# Side-chain replacements in a nanobody against a 4Fe-4S binding protein

An isoleucine set among the cysteines of a loop marks the site considered here, on a 4Fe-4S binding protein from Planctomycetota.

Target sequence: MANLTTYLTRDAVKALGKPAIVVKGCDARALVVLEQECQIDRSAMHVIGMACAGVGSPRAPKCASCDVHVPAAADEVIGEAPAQTGPADPPYAELEEFLQKSPAERFAYWREEAARCIRCYACREVCPTCYCPRCIVDKNRPACLDTSATVKANFAWHVTRAFHQAGRCTGCGECTRVCPVGINMRLLNQSLARAADEHFGYRAGTNRETPPIIGAYGLEDKESFIR

Starting nanobody: QVQLQESGGGLVQAGGSLRLSCAASGRTSNIYLMGWFRQAPGKEREFVAAVNLDEGITYNADSVKGRFTISRDNAKNTVSLQMNSLKPEDTAVYYCAAFAKDGHHGRVSRYWGQGTQVTVSS

Structure prediction before any mutation:
Amino acid sequence: MANLTTYLTRDAVKALGKPAIVVKGCDARALVVLEQECQIDRSAMHVIGMACAGVGSPRAPKCASCDVHVPAAADEVIGEAPAQTGPADPPYAELEEFLQKSPAERFAYWREEAARCIRCYACREVCPTCYCPRCIVDKNRPACLDTSATVKANFAWHVTRAFHQAGRCTGCGECTRVCPVGINMRLLNQSLARAADEHFGYRAGTNRETPPIIGAYGLEDKESFIR
Amino acid sequence: QVQLQESGGGLVQAGGSLRLSCAASGRTSNIYLMGWFRQAPGKEREFVAAVNLDEGITYNADSVKGRFTISRDNAKNTVSLQMNSLKPEDTAVYYCAAFAKDGHHGRVSRYWGQGTQVTVSS
């Protein structure tokens, strides 16, 4: 089941009126992120939470580490909570396995994946936090990122996007699901999500009252930190 | 707002060749990537080949690398897929796809053709 929160920031969808949206627990984390980033008005929508035991056949890798089987902060919840309420695997289990590779092996892996990328932008289009009205890759005054599908250009694109998602990615895996060449983009984005969790104790979209790292970090502490 | 028309499918014996063609019409000026996907019965649609229309960079899925060649004719807004050394595993409906920045603020839309059947007999 797709993450529908990506549509909430689309101009064509906003023009349709007051939304009602169905979310599973992991999608509800994206709502929190979008609210904290001032992209939606949570009070101006109706949220139907759906209890979830997992998605996909076979089950998506994200579901092995899921701890949000029942959506928090929904206006109503449908379905029955699963009998098991905790994750089967620790958080970031897929990433932890990948991190057993050396840094050189990890860089070589990502270089090879960048070479496979056909630059279709499906990963950007499905991501709830890729809501910029004009993406940096679409700007041509000045041109900021090379739009060709060369290895170097694709590498720069994916790394740039991953950094833009740092502290914002909920691990929904939609970017991996939609990639026509099978690049595991969730893995790249989760590297930065784990860094945020480890260094700041922050998991995106888990607490409406905790300021997001980007907003709090960049606005409140940047002088004491940067210089 | 983009229409895609495939042609060139059919029945061929293993080891043979076919050439698929896809013509784009409508609002084609914003198309930047065209390619081919295929779907065998009971399987998910999978990527086959693509070409970037500005730079001519091509890409092939590993399963067809060395056997299939995608090419373009920008003057006719046409992409072609030369399929050589065909195997029974290549039997599928082949769909043309186009990716265009025709939404507000450069949003990407994906367009599909109706598909053309390719059948490879053993």
């Amino acid at each position: 089941m797709a993450n529908l929160t990506t549509y909430l920031t689309r101009d064509a969808v906003k023009a349709l009126g007051k939304p009602a949206i169905v979310v599973k627990g992991c999608d509800a984390r994206a709502l929190v992120v979008l609210e904290q980033e001032c992209q939606i008005d949570r009070s101006a929508m109706h949220v139907i939470g759906m209890a979830c035991a997992g998605v996909g056949s076979p089950r998506a890798p994200k579901c092995a580490s899921c701890d949000v089987h029942v959506p928090a902060a929904a206006d109503e919840v449908i379905g029955e909570a699963p009998a098991q309420t905790g994750p089967a695997d620790p958080p970031y289990a897929e990433l932890e396995e990948f991190l057993q590779k050396s840094p050189a092996e990890r860089f070589a892996y990502w270089r090879e994946e960048a070479a496979r990328c056909i630059r279709c932008y499906a990963c950007r289009e499905v991501c709830p936090t890729c809501y910029c009205p004009r993406c940096i890759v679409d700007k041509n005054r000045p041109a900021c990122l090379d739009t060709s599908a060369t290895v170097k250009a694709n590498f720069a694109w994916h790394v740039t996007r991953a950094f833009h998602q740092a502290g914002r990615c909920t691990g929904c895996g939609e970017c991996t699901r939609v990639c026509p060449v099978g690049i595991n983009m969730r893995l790249l984005n989760q590297s930065l999500a784990r860094a945020a969790d480890e260094h700041f104790g922050y998991r995106a979209g888990t607490n409406r009252e905790t300021p997001p790292i980007i907003g709090a970090y960049g606005l409140e502490d940047k002088e004491s930190f940067i210089r | 707002q983009v229409q895609l028309q495939e042609s060139g499918g059919g029945l061929v014996q293993a080891g043979g060749s076919l050439r698929l063609s896809c013509a784009a019409s409508g609002r084609t000026s914003n198309i930047y990537l065209m390619g081919w996907f295929r779907q065998a019965p009971g399987k998910e649609r999978e990527f086959v080949a693509a070409v970037n229309l500005d730079e001519g960079i091509t890409y092939n899925a590993d399963s067809v690398k060395g056997r299939f060649t995608i090419s373009r004719d920008n003057a006719k807004n046409t992409v072609s897929l030369q399929m050589n050394s065909l195997k029974p595993e290549d039997t599928a409906v082949y769909y043309c796809a186009a990716f265009a920045k025709d939404g507000h603020h450069g949003r990407v839309s994906r367009y599909w053709g109706q598909g053309t059947q390719v059948t490879v007999s053993s």

All structures and effects below come from prediction, and real binding may differ. Numbering is sequential along each chain and follows no antibody scheme.

At the start, that isoleucine, target Ile118, lies against binder Leu33, Phe47 and Tyr59. Target Cys120 and Tyr121 meet the binder's CDR1 and CDR3 loops, and CDR3 also reaches a charged patch containing target Arg124, Glu125 and Asp138. Each mutant is made from, and compared with, the best design so far, called the parent sequence.

## Histidine 105 to tryptophan, arginine 110 to methionine

Changing histidine 105 to tryptophan and arginine 110 to methionine, both in CDR3, is predicted to strengthen binding. His105 hydrogen-bonds to the backbone of target Pro133. The broader tryptophan gives up that bond but rests on both Pro133 and Arg134. Binder Arg110 only grazes target Ala122, and methionine finds no lasting partner. The added packing may explain the gain, although neither replacement is tested alone. Both enter the parent sequence.

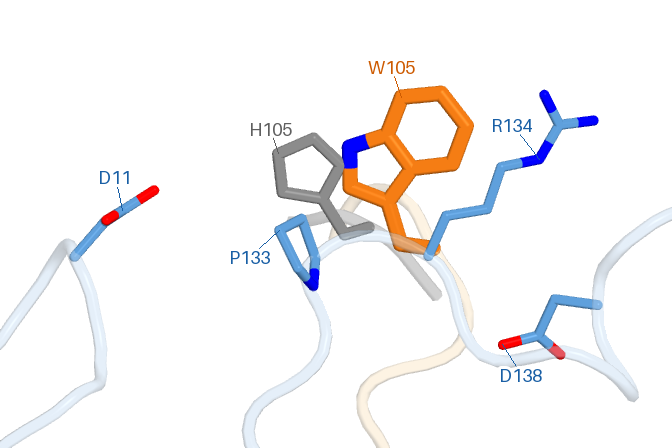
Histidine 105 to tryptophan near target Pro133, Arg134 and Asp138, with the old side chain gray, the new one orange and target residues blue. Only one of the repeated predictions is pictured each time, with dashes for its possible hydrogen bonds; the text goes by what most predictions agree on, which may be fewer bonds.

## Leucine 33 to histidine, glycine 106 to leucine

Predicted binding weakens sharply on changing leucine 33 to histidine and glycine 106 to leucine. In CDR1, Leu33 covers target Ile118 and Cys120, while in CDR3 the Gly106 backbone hydrogen-bonds to target Arg124 and Asp138. The mutant cannot be placed reliably on the target, so lost hydrophobic contact and crowding are only possible explanations.

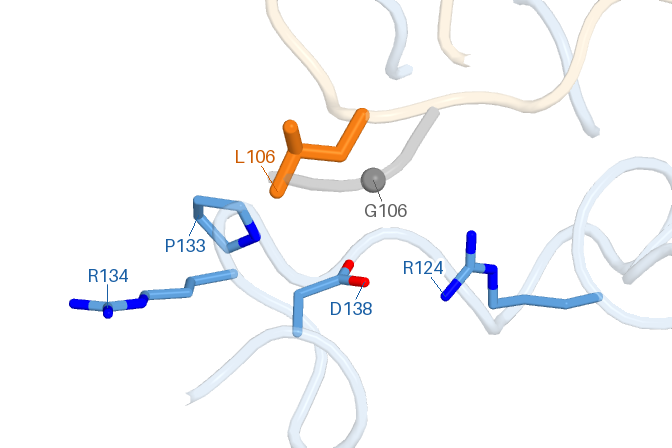
Glycine 106 to leucine, overlaid on the parent's pose beside target Arg124, Pro133, Arg134 and Asp138.

## Alanine 50 to asparagine, phenylalanine 99 to isoleucine

Together, alanine 50 to asparagine and phenylalanine 99 to isoleucine are predicted to weaken binding greatly. Ala50 of CDR2 sits just within reach of target Ile118, and Phe99 of CDR3 leans on target Cys120. No convincing complex emerges. A polar amide may suit this nonpolar surface poorly, or the aromatic ring may be missed.

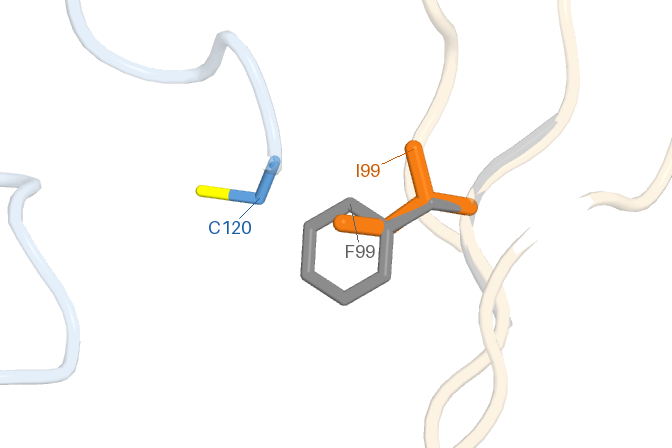
Phenylalanine 99 to isoleucine, overlaid on the parent's pose beside target Cys120.

## Glycine 106 to aspartate

The single replacement of glycine 106 to aspartate is predicted to weaken binding. Aspartate touches target Arg134 and hydrogen-bonds to the Cys135 backbone, but glycine's bonds to target Arg124 and Asp138 disappear. The new carboxylate also lies near that of Asp138, so repulsion probably contributes. The parent sequence keeps glycine.

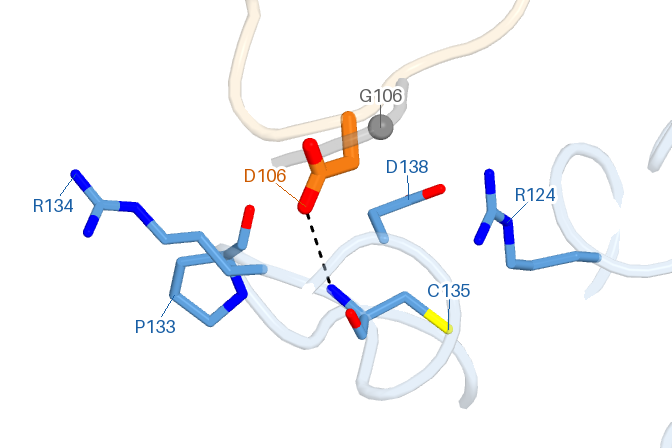
Glycine 106 to aspartate among target Arg124, Arg134, Cys135 and Asp138.

## Tyrosine 59 to histidine

In CDR2, tyrosine 59 to histidine is predicted to strengthen binding greatly. Tyrosine simply lies against target Ile118 and Ala149. Histidine retains these contacts, adds target Arg116 and Cys117, and hydrogen-bonds to the backbones of Ala115, Cys117 and Ala149. Nearby, binder Ala50 settles against target Ile118, and binder Ile57 against target Ala149. The smaller ring, whose nitrogens can donate or accept hydrogen bonds, seems to permit a closer fit. His59 is carried forward.

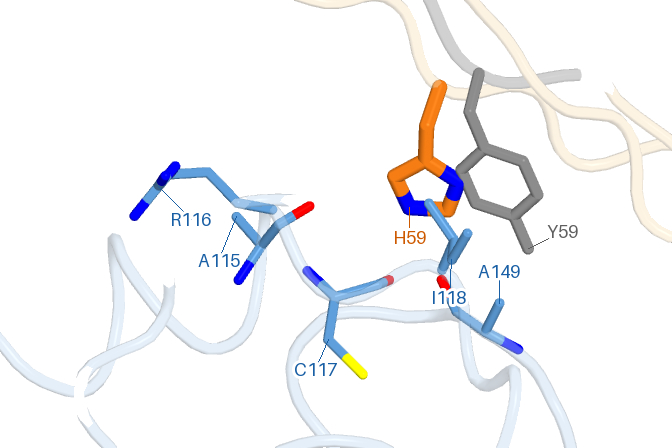
Tyrosine 59 to histidine with target Ala115, Arg116, Cys117, Ile118 and Ala149.

## Tyrosine 32 to valine, leucine 33 to glutamine

Much weaker binding is predicted for tyrosine 32 to valine with leucine 33 to glutamine. Binder Tyr32 normally hydrogen-bonds to the backbone of target Cys120 and contacts Tyr121, while binder Leu33 covers target Ile118 and Cys120. The mutant has no dependable bound arrangement. A shorter side chain and a more polar one may together strip away CDR1's packing.

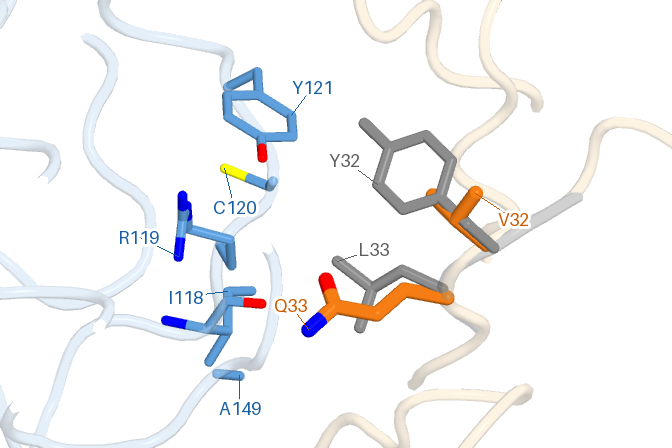
Tyrosine 32 to valine and leucine 33 to glutamine, overlaid on the parent's pose near target Ile118, Cys120 and Tyr121.

## Glutamate 55 to isoleucine, valine 108 to tryptophan

Combining glutamate 55 to isoleucine in CDR2 with valine 108 to tryptophan in CDR3 is predicted to weaken binding severely. Isoleucine loses glutamate's hydrogen bond to target Ser148 and merely brushes Thr147. Tryptophan keeps valine's contact with target Glu125 but exchanges Tyr121 for Ala122.

Although binder Trp105 gains target Val13, binder Ala50 and Ile57 lose their packing, and His59 loses its bond to target Cys117. CDR2 appears to loosen, and either replacement could be responsible.

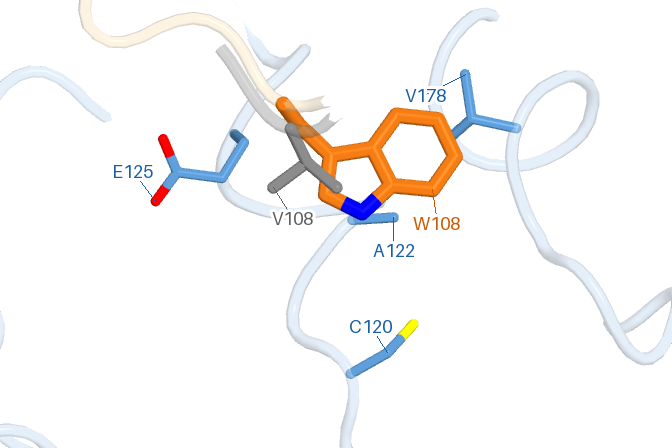
Valine 108 to tryptophan near target Cys120, Ala122 and Glu125, with the parent overlaid on the mutant's pose.

## Phenylalanine 99 to tryptophan, valine 108 to arginine

Predicted binding strengthens with phenylalanine 99 to tryptophan and valine 108 to arginine. The larger ring spans target Ile118 as well as Cys120. Arginine preserves valine's packing against target Tyr121 and Glu125, bonds through its backbone to Glu125, and takes over from binder Lys101 a salt bridge to target Asp138. These gains apparently outweigh its closeness to the positive target Arg124, though the two contributions cannot be separated. Both replacements join the parent sequence.

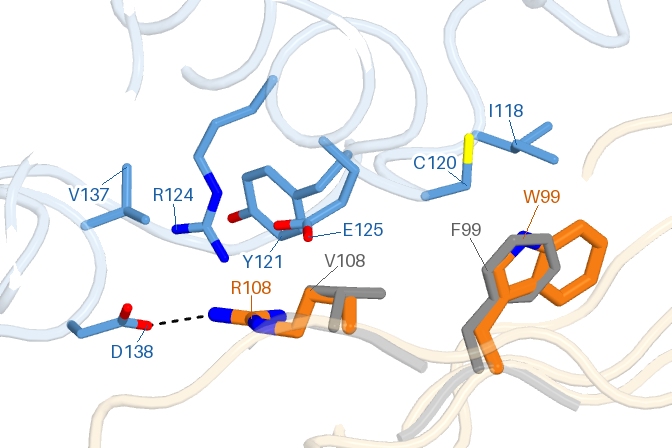
Phenylalanine 99 to tryptophan and valine 108 to arginine with target Ile118, Cys120, Tyr121, Glu125 and Asp138.

## Leucine 33 to arginine, arginine 108 to phenylalanine

The mutant pairing leucine 33 to arginine with arginine 108 to phenylalanine is predicted to bind far more weakly. Its position on the target is uncertain, but the parent suggests two causes. The first replacement brings a charge toward target Ile118, and the second removes the charge that pairs with target Asp138.

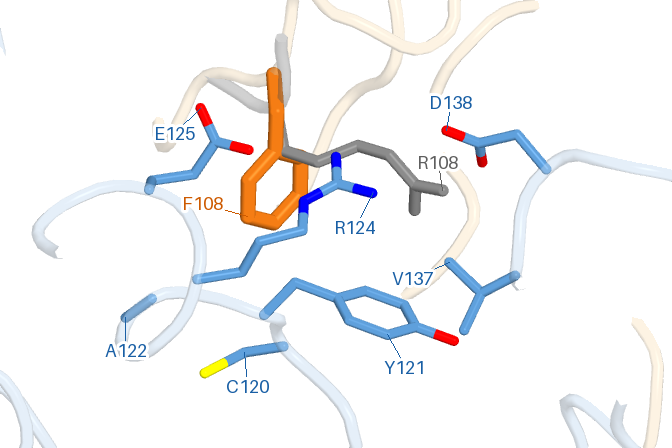
Arginine 108 to phenylalanine, overlaid on the parent's pose near target Tyr121, Arg124, Glu125 and Asp138.

## Glycine 106 to asparagine

Changing glycine 106 to asparagine leaves predicted binding about the same. In the current parent sequence, glycine only skims target Arg124 and Asp138. Asparagine bonds through its backbone to Arg124 and also hydrogen-bonds to the backbone of target Cys132, without evident benefit. Tolerance of this neutral amide fits the idea that aspartate's charge is unwelcome. Glycine stays.

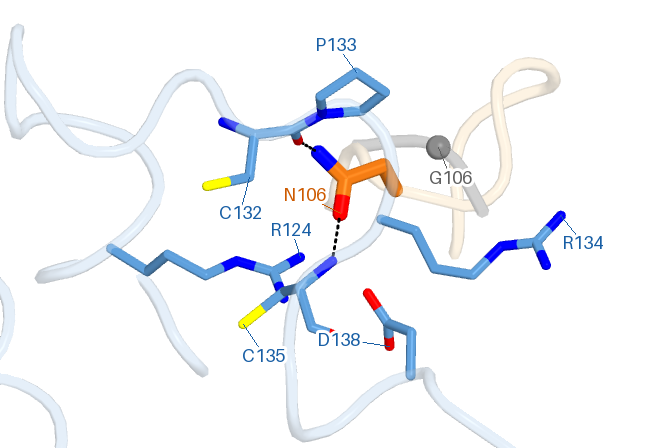
Glycine 106 to asparagine among target Arg124, Cys132 and Asp138.

## Isoleucine 57 to valine

Little change in binding is predicted for isoleucine 57 to valine in CDR2. Both branched side chains contact target Ala149, so isoleucine's extra carbon seems dispensable. The parent sequence is retained.

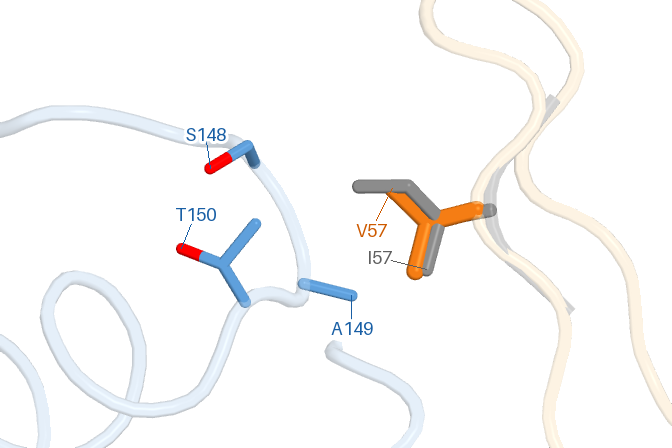
Isoleucine 57 to valine beside target Ser148, Ala149 and Thr150.

## Arginine 107 to histidine

With arginine 107 to histidine in CDR3, predicted binding holds steady. Arginine forms a salt bridge with target Glu125 and bonds to the Cys130 backbone, but sits near the like charge of target Arg10. Histidine still touches Arg10 and Glu125, hydrogen-bonding to the latter. Reduced repulsion may offset the lost attraction. Arg107 remains in the binder.

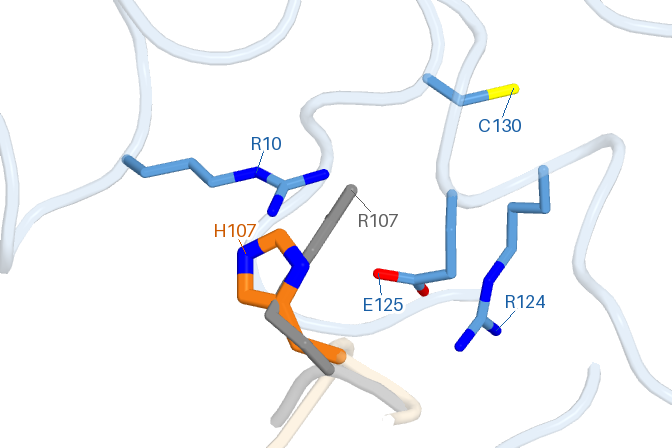
Arginine 107 to histidine with target Arg10, Arg124, Glu125 and Cys130.

## Leucine 33 to glutamate, histidine 59 to glutamine

Leucine 33 to glutamate, made alongside histidine 59 to glutamine, is predicted to weaken binding drastically. No trustworthy complex results. Burying a carboxylate where leucine meets target Ile118 would probably be costly, and flexible glutamine may not reproduce histidine's bonds to the target backbone.

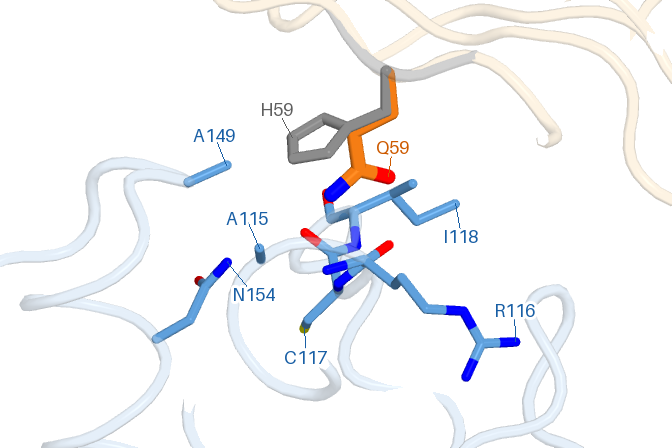
Histidine 59 to glutamine, overlaid on the parent's pose near target Ala115, Cys117, Ile118 and Ala149.

## Histidine 59 to valine

On its own, histidine 59 to valine is predicted to weaken binding greatly. Valine's side chain cannot hydrogen-bond to target Ala115, Cys117 or Ala149, and the nanobody shifts, leaving it in faint contact with target Cys120. Hydrogen bonds from binder Asn52, Arg107 and Arg108 to target Ile118, Cys130 and Glu125, respectively, also vanish. Histidine thus appears to position the whole binder.

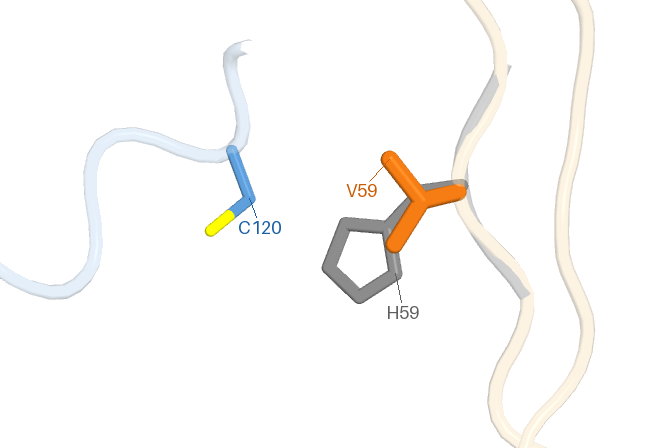
Histidine 59 to valine near target Cys120, with the parent overlaid on the mutant's pose.

## The resulting design and what the target favors

The best design carries His59, Trp99, Trp105, Arg108 and Met110, and is predicted to bind far more strongly than the starting nanobody, with a confidently modelled interface.

Final sequence: QVQLQESGGGLVQAGGSLRLSCAASGRTSNIYLMGWFRQAPGKEREFVAAVNLDEGITHNADSVKGRFTISRDNAKNTVSLQMNSLKPEDTAVYYCAAWAKDGHWGRRSMYWGQGTQVTVSS

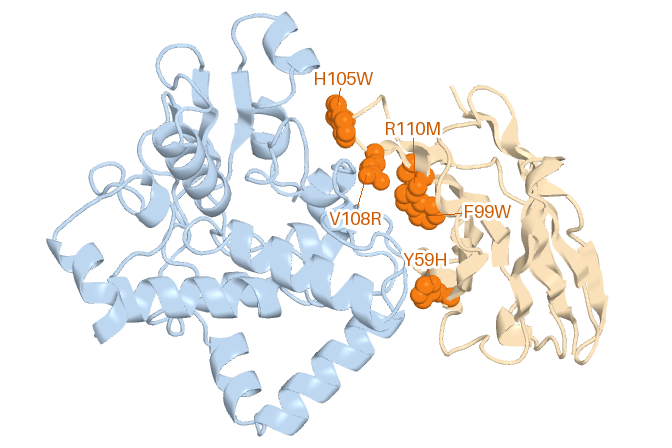
The final complex, with the target pale blue, the binder pale orange and side chains that differ from the start as orange spheres.

The predictions most clearly favor histidine at binder position 59, where a compact polar ring meets the target backbone. Around target Ile118, Cys120 and Tyr121, they favor hydrophobic and aromatic cover from binder Tyr32, Leu33, Phe47 and Trp99. At the charged patch, they favor a broad ring at binder position 105 and an arginine at 108 that reaches target Asp138, although these, like Trp99, are supported only by paired replacements.

The binder tolerates valine at 57, asparagine at 106 and histidine at 107. The predictions argue against valine at 59, aspartate at 106, and isoleucine at 55 combined with tryptophan at 108. Polar or charged residues at 33 also look unfavorable: every such mutant fares far worse, though each carries a second replacement.